# Mutating a nanobody against a Microbacteriaceae glutaminase

The target was a glutaminase from Microbacteriaceae, or possibly one domain of it.

Target sequence: MNDPVAGIREMLSRAVVVLDHAGARDEAIARFVSPRRRLGFTRPAVMLPLGRVWRLGVLLLERDATVYATGSITRVTEPVRPNYQSLSAEQRRGYRAAAFKGGFAQGETVNFDATVIELDATQLRSSRGPLFLRGDSALVRWSRSAPDDDATDLESYLSDRVSLLVNPPEGA

Starting nanobody, numbered sequentially along the chain: QVQLQESGGGLVQAGGSLRLSCAASGNPSSLLMLGWYRQAPGKEREFVAAIVFKSVTLYADSVKGRFTISRDNAKNTVYLQMNSLKPEDTAVYYCASGGGEYWGQGTQVTVSS

Co-folded model of the target and the binder:
Amino acid sequence: MNDPVAGIREMLSRAVVVLDHAGARDEAIARFVSPRRRLGFTRPAVMLPLGRVWRLGVLLLERDATVYATGSITRVTEPVRPNYQSLSAEQRRGYRAAAFKGGFAQGETVNFDATVIELDATQLRSSRGPLFLRGDSALVRWSRSAPDDDATDLESYLSDRVSLLVNPPEGA
Amino acid sequence: QVQLQESGGGLVQAGGSLRLSCAASGNPSSLLMLGWYRQAPGKEREFVAAIVFKSVTLYADSVKGRFTISRDNAKNTVYLQMNSLKPEDTAVYYCASGGGEYWGQGTQVTVSS
């Protein structure tokens, strides 16, 4: 009897071994805490650190083999006073300021609002997220807009994404 | 259950080449990562090279540019092409799976100066 979840766990574990051995570049992962009123004060937004992840396209992978669906990113920059801003620019500036307040290194990429993927066969068979099961086959939706028939098997997906981190293409 | 059988060792002069083979069998998940370690007399076993997910390669710094790992996925056979061999490459070379969970019997490589 094959256990497709055990197969997924083994593939993720081998990806961790490869990425860790290679010293592959990882990124910060954090929880965004929006501004809110507490005890009569308005508390500013902050990015609370949660750890480090490797970015594998639509997946984020921790060293303990926990896997996430990607969320949003921001880069840590010191707040800059704007001359003129749109609403979307104000939101992006807010995320950057929250990351700066969270104490992350200047210029660092911070992932937030990522969702843990529970490795459960029933949930994966009904999943609309990036990792899912079709029967006993593990597949990846590499784009939110791609049809399910275009999904890539997990081993091939990991092979490609891990290779990019371990053997990055040379720059121009 | 994993079975690993090395072959291709021998005596070669410095600057020469040698190709090691490892025939592997077992369930597919046990064969996701295959590689080579080596052990010289009186020294600890050290990592040489590995291939993961049929194509992602890793090398120890001491062998980069001289050694090439490859895999015939149809035969589940892994090869280590060793070029520009040096006397310090002299060791017993072990095929391994799962990052060292399973080992073959080893094959001797001796590089004479």
């Amino acid at each position: 009897m094959n256990d497709p979840v055990a197969g997924i766990r083994e593939m993720l574990s081998r990806a961790v071994v490869v990425l860790d051995h290679a010293g592959a570049r990882d990124e910060a992962i954090a929880r965004f805490v929006s501004p809110r009123r507490r005890l009569g004060f308005t508390r500013p937004a902050v990015m609370l650190p949660l750890g480090r992840v490797w970015r594998l396209g639509v997946l984020l992978l921790e060293r303990d083999a926990t896997v996430y669906a990607t969320g949003s990113i921001t880069r840590v920059t010191e707040p800059v006073r704007p001359n003129y801003q749109s609403l979307s620019a104000e939101q992006r500036r807010g995320y950057r300021a929250a990351a700066f307040k969270g104490g992350f290194a200047q210029g660092e990429t911070v992932n937030f609002d990522a969702t843990v993927i529970e490795l459960d066969a029933t949930q994966l068979r009904s999943s609309r997220g990036p990792l899912f099961l079709r029967g006993d086959s593990a597949l990846v939706r590499w784009s939110r807009s791609a049809p399910d028939d275009d999904a890539t098997d997990l081993e091939s997906y990991l092979s490609d994404r891990v290779s990019l981190l371990v053997n990055p293409p040379e720059g121009a | 259950q994993v079975q690993l059988q090395e072959s291709g060792g021998g005596l070669v002069q410095a600057g020469g080449s040698l190709r090691l083979s490892c025939a592997a069998s077992g369930n597919p998940s046990s064969l996701l990562m295959l590689g080579w370690y080596r052990q010289a007399p009186g020294k600890e076993r050290e990592f040489v090279a590995a291939i993961v997910f049929k194509s992602v390669t890793l090398y120890a710094d001491s062998v980069k540019g001289r050694f090439t790992i490859s895999r015939d996925n149809a035969k589940n056979t892994v090869y280590l092409q060793m070029n520009s061999l040096k006397p310090e490459d002299t060791a017993v070379y072990y095929c391994a799976s799962g990052g060292g969970e399973y080992w073959g019997q080893g094959t001797q490589v001796t590089v004479s100066s």

All structures and changes in binding described here were computed by a model, and none was measured.

## Design 1: L58F

L58, in the binder's CDR2, rested against target V18 and H21. With phenylalanine there, the design came out behind in the prediction, and the starting design remained the running best.

F58 kept target V18 but exchanged H21 for V166. Binder K54 gained a salt bridge to target D153, while binder F47 left target H21 and binder E101 lost its salt bridge to target R14. The larger ring may have shifted the binder enough to disturb several contacts.

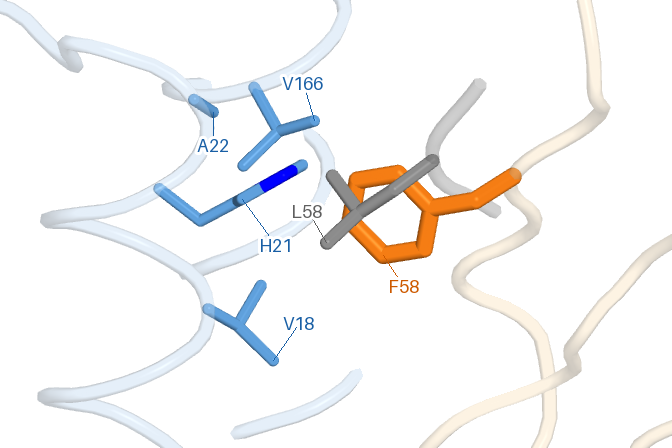
L58F with target V18, H21, A22 and V166, showing the old side chain in gray, the new one in orange and target residues in blue. In every panel, a dashed line is a polar contact in that particular model; the description keeps to bonds found in a majority of the models.

## Design 2: F53H

F53 of CDR2 lay against target M11, R14, A15, E155, L158 and S159, all in helices. Histidine was predicted to be strongly deleterious and was not kept.

The model could not place this binder reliably. A smaller, more polar ring probably suited the nonpolar surface of target M11, A15 and L158 poorly.

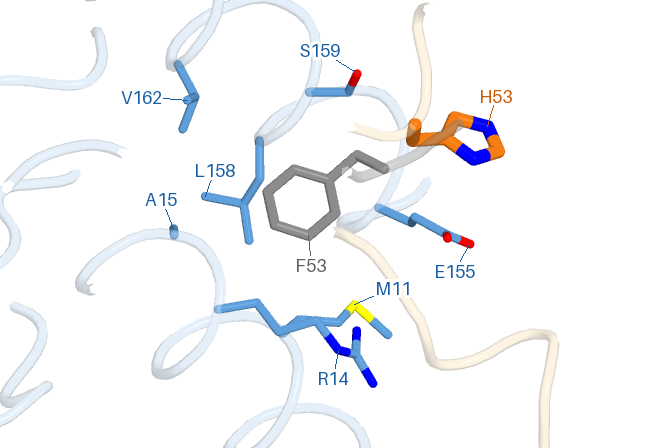
F53H among target M11, R14, A15, E155, L158 and S159.

## Design 3: F53L

The same binder phenylalanine, spanning the target surface from M11 to S159, became leucine. The predicted effect was neutral, so the running best did not change.

L53 retained the ring's partners except target L158, and its backbone hydrogen-bonded to target S159. Binder K54 also formed a salt bridge with target D153. The contrast with histidine suggested that hydrophobic character mattered more here than aromaticity.

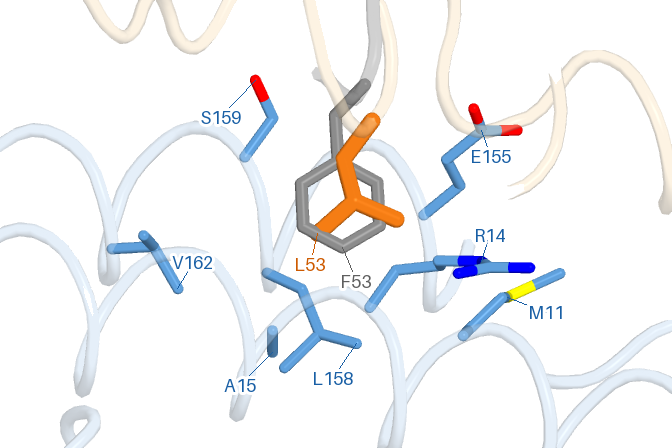
F53L among target M11, R14, A15, E155, L158 and S159.

## Design 4: S55G

S55 in CDR2 made a hydrogen bond to target S159. Glycine left the nanobody far less likely to bind, by the model, and serine stayed.

No dependable binding arrangement emerged. Glycine removes the hydroxyl and frees the backbone, so the loss of a polar anchor, a looser loop or both could have been responsible.

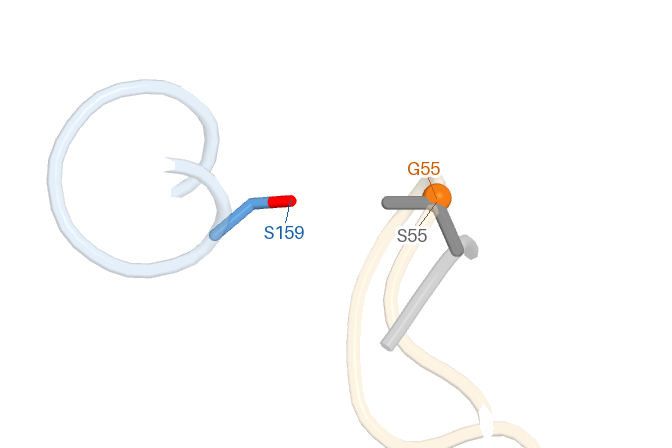
S55G beside target S159.

## Design 5: F53K

Lysine replaced binder F53, whose ring had covered target M11, A15 and L158 and their polar neighbors. The design was far inferior by the score and was dropped.

Its position on the target was uncertain. Although target E155 lay nearby, burying a charge among nonpolar side chains probably cost more than an ion pair could return.

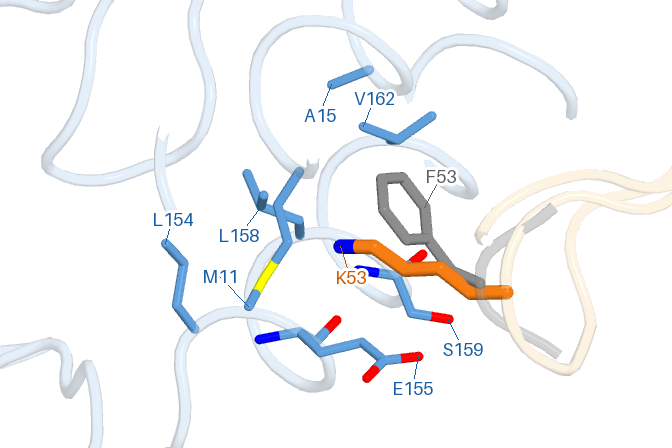
F53K laid onto the earlier design's pose, with target M11, A15, E155, L158 and S159.

## Design 6: F53R

Binder F53, in contact with target R14 and E155 as well as the nonpolar patch, became arginine. The predicted effect was strongly negative, and phenylalanine was retained.

The model did not settle on a complex. Arginine's flat guanidinium group is costly to strip of water, and it may also have been repelled by target R14.

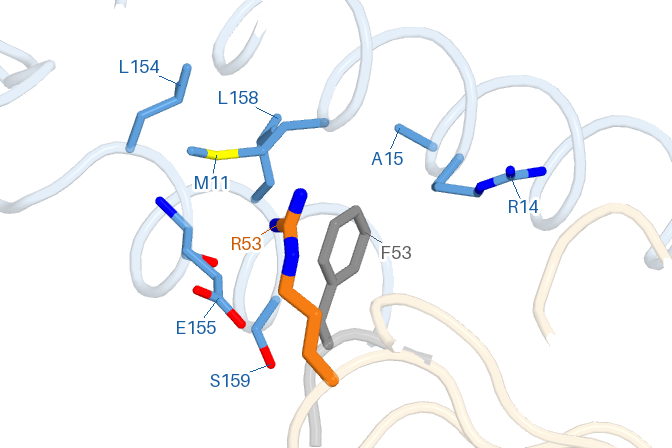
F53R laid onto the earlier design's pose, with target M11, R14, A15, E155 and L158.

## Design 7: V56Q

V56 of CDR2 leaned on target S159. The glutamine design came out far behind in the prediction and was set aside.

There was no trustworthy pose from which to read new contacts. A compact, branched side chain may have supported the loop in a way that flexible, polar glutamine could not.

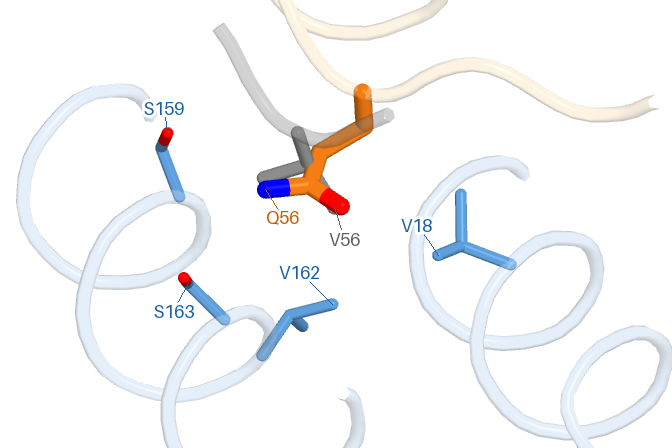
V56Q near target V18, S159, V162 and S163.

## Design 8: G98F

G98, in the binder's CDR3, only grazed target R14. Phenylalanine was about level with glycine by the score, leaving the starting design as the running best.

F98 reached target V17, V18 and H21, but binder L32 lost its packing against target E10, M11 and R14. Gains here and elsewhere apparently just offset that loss.

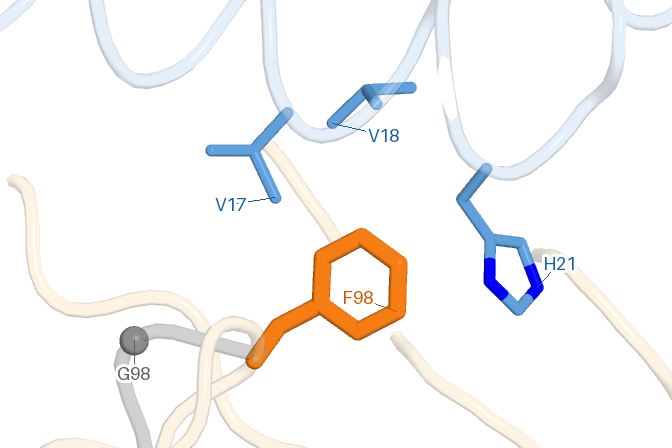
G98F with target V17, V18 and H21, the old binder laid onto the new pose.

## Design 9: S55H

Binder S55, the hydrogen-bond partner of target S159, became histidine. This mutation was predicted to be beneficial, and the design became the running best.

H55 packed against and hydrogen-bonded to both target S159 and D160. The backbones of binder K54 and H55 also bonded to target S159, and binder V56 gained target V162 and V166. Histidine probably extended serine's polar role and seated CDR2 more closely along the helix.

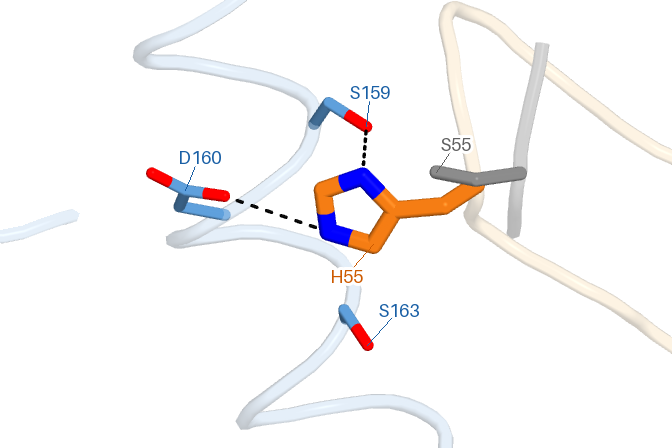
S55H beside target S159, D160 and S163.

## Design 10: S29L

In CDR1, S29 made only glancing contact with target M1 and E10. Leucine came out ahead in the prediction and joined S55H in the running best.

L29 settled against target G7, and binder L32 packed against target E155, as it had at the start. A helical glycine leaves backbone surface exposed, which leucine was probably long enough to cover.

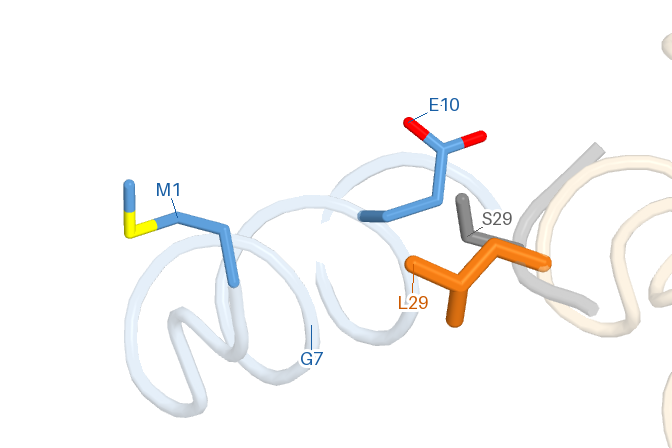
S29L near target M1, G7 and E10.

## Design 11: F53K

Lysine replaced binder F53 in the S29L/S55H background, where the ring still touched target M11, A15, L158 and their neighbors. By the model, this design was much less likely to bind, and it was discarded.

Once again the binder could not be placed with confidence. The added contacts elsewhere apparently could not compensate for a charge at this nonpolar site.

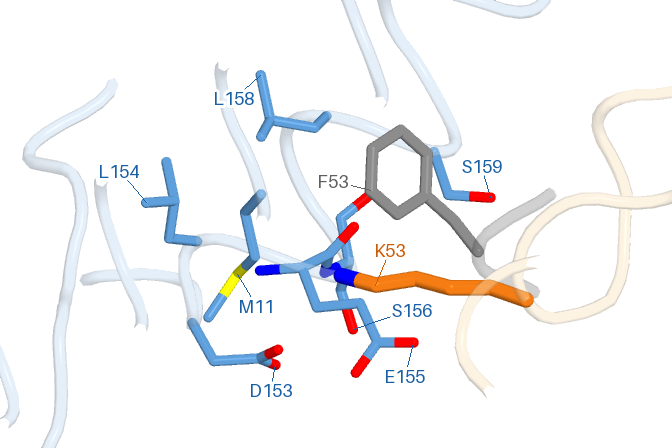
F53K laid onto the earlier design's pose, with target M11, D153, E155, L158 and S159.

## Design 12: V56H

Binder V56 now lay against target S159, V162, S163 and V166. Histidine was inferior by the score, so valine stayed.

H56 hydrogen-bonded to target S159 and S163 and touched V18 and V162, but no longer V166. Binder K54 and H55 lost their backbone bonds to target S159, and K54 its bond to target S156. As with glutamine, a larger polar residue seemed to fit poorly, here making hydrogen bonds at its neighbors' expense.

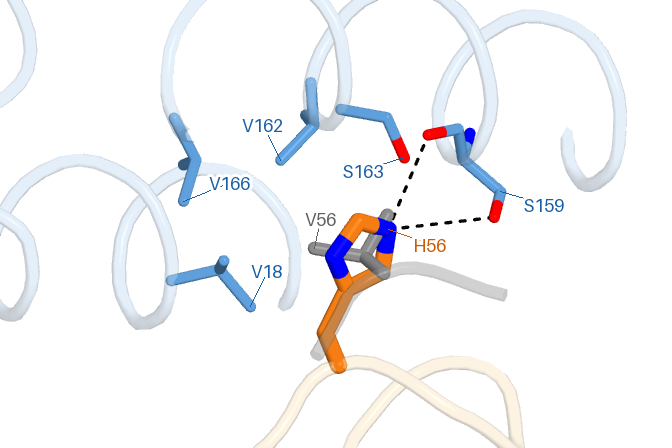
V56H among target V18, S159, V162, S163 and V166.

## Design 13: G98R

Arginine replaced binder G98, which had scarcely reached target R14. The predicted effect was positive, making S29L/S55H/G98R the running best.

R98 formed a salt bridge with target E10, and binder M33 packed against target V17. The new positive charge also sat near target R14, but the gains apparently outweighed that repulsion.

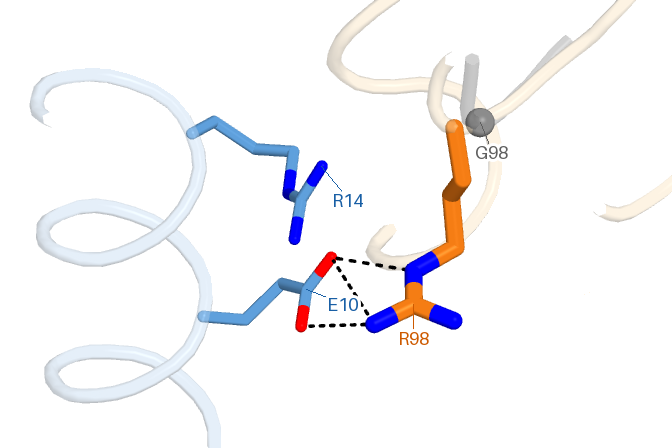
G98R beside target E10 and R14.

## Design 14: L32F

L32 of CDR1 was nestled among target E10, M11, R14 and E155. Phenylalanine fell far behind in the prediction and was not carried forward.

F32 was left merely brushing target R14. The rigid ring was probably too bulky for the space that leucine had filled, so being hydrophobic was not enough.

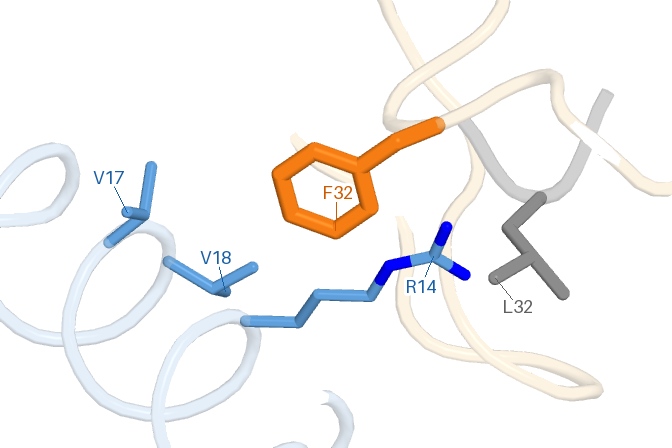
L32F with target R14, V17 and V18, the old binder laid onto the new pose.

## Design 15: R98E

This mutation reversed the charge of binder R98, which paired with target E10 and lay near target R14. It was predicted to be highly deleterious, and arginine remained.

E98 packed against target R14 and formed a salt bridge with it, while approaching the like charge of E10. Binder L32, M33 and F47 lost contact with target E155, V17 and H21, respectively. The salt bridges were evidently not interchangeable, perhaps because pairing with target R14 disturbed the surrounding packing.

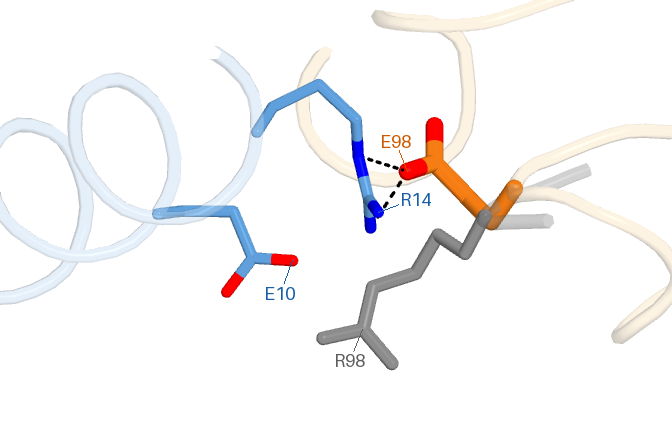
R98E beside target E10 and R14.

## Design 16: P28T

P28 in CDR1 had no persistent contact with the target. Threonine proved far inferior by the score, and proline was kept.

T28 made no lasting contact either. Binder L29 gained target E10, but binder K54 and H55 lost their backbone bonds to target S159, and H55 its packing against target D160. Local contacts did not explain these distant losses; proline may have held CDR1 in a shape that positioned the rest.

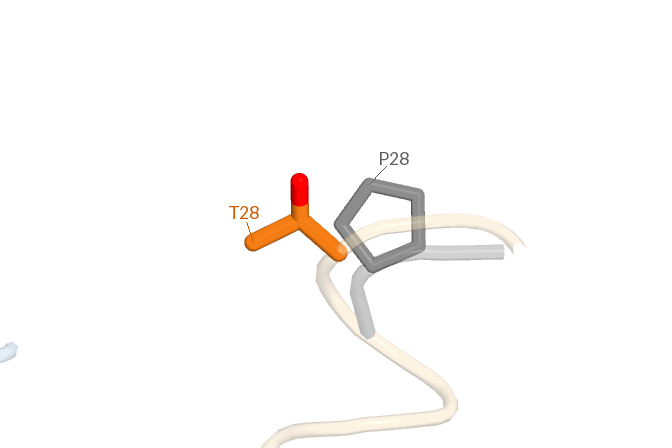
P28T, with no target residue close enough to be drawn.

## Design 17: R98Y

Binder R98, the salt-bridge partner of target E10, became tyrosine. The predicted effect was negative, and the running best stood.

Y98 lay against target R14 and V17, the salt bridge was gone, and binder F47 lost target H21. As with phenylalanine earlier, an aromatic ring found a surface to cover but seemed to give up other interactions in exchange.

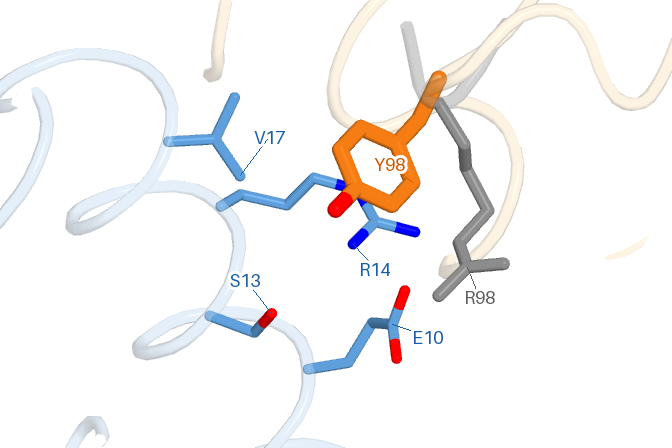
R98Y near target E10, S13, R14 and V17.

## The final design: S29L/S55H/G98R

The overall best design carried S29L/S55H/G98R. It came out far ahead of the starting nanobody in the prediction, and its interface was modelled with confidence.

Final sequence: QVQLQESGGGLVQAGGSLRLSCAASGNPLSLLMLGWYRQAPGKEREFVAAIVFKHVTLYADSVKGRFTISRDNAKNTVYLQMNSLKPEDTAVYYCASRGGEYWGQGTQVTVSS

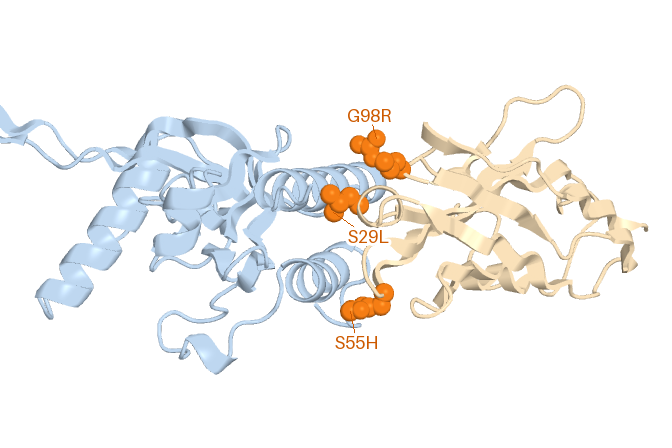
The whole final complex, with the target in pale blue, the binder in pale orange and side chains that differ from the start as orange spheres.

## What this target wants from a binder

The predictions favored a hydrophobic center formed by binder L32 and F53, against the target helices around M11, R14 and E155. Position 53 accepted phenylalanine or leucine, whereas position 32 strongly preferred leucine to phenylalanine. Aliphatic side chains also suited the flanks: binder L29 on target G7, binder V56 on target V162 and V166, and binder L58 on target V18 and H21.

Polar chemistry was favored where it met a suitable partner without unsettling its neighbors. Binder position 55 did best with histidine, hydrogen-bonded to target S159 and D160, and position 98 with arginine, paired with target E10.

The predictions argued against polar or positively charged residues at binder position 53, larger polar residues at 56, phenylalanine at 32 or 58, and glutamate or tyrosine in place of R98. They also disfavored introducing glycine at 55 or replacing proline with threonine at 28, which suggested that loop shape mattered alongside direct contact.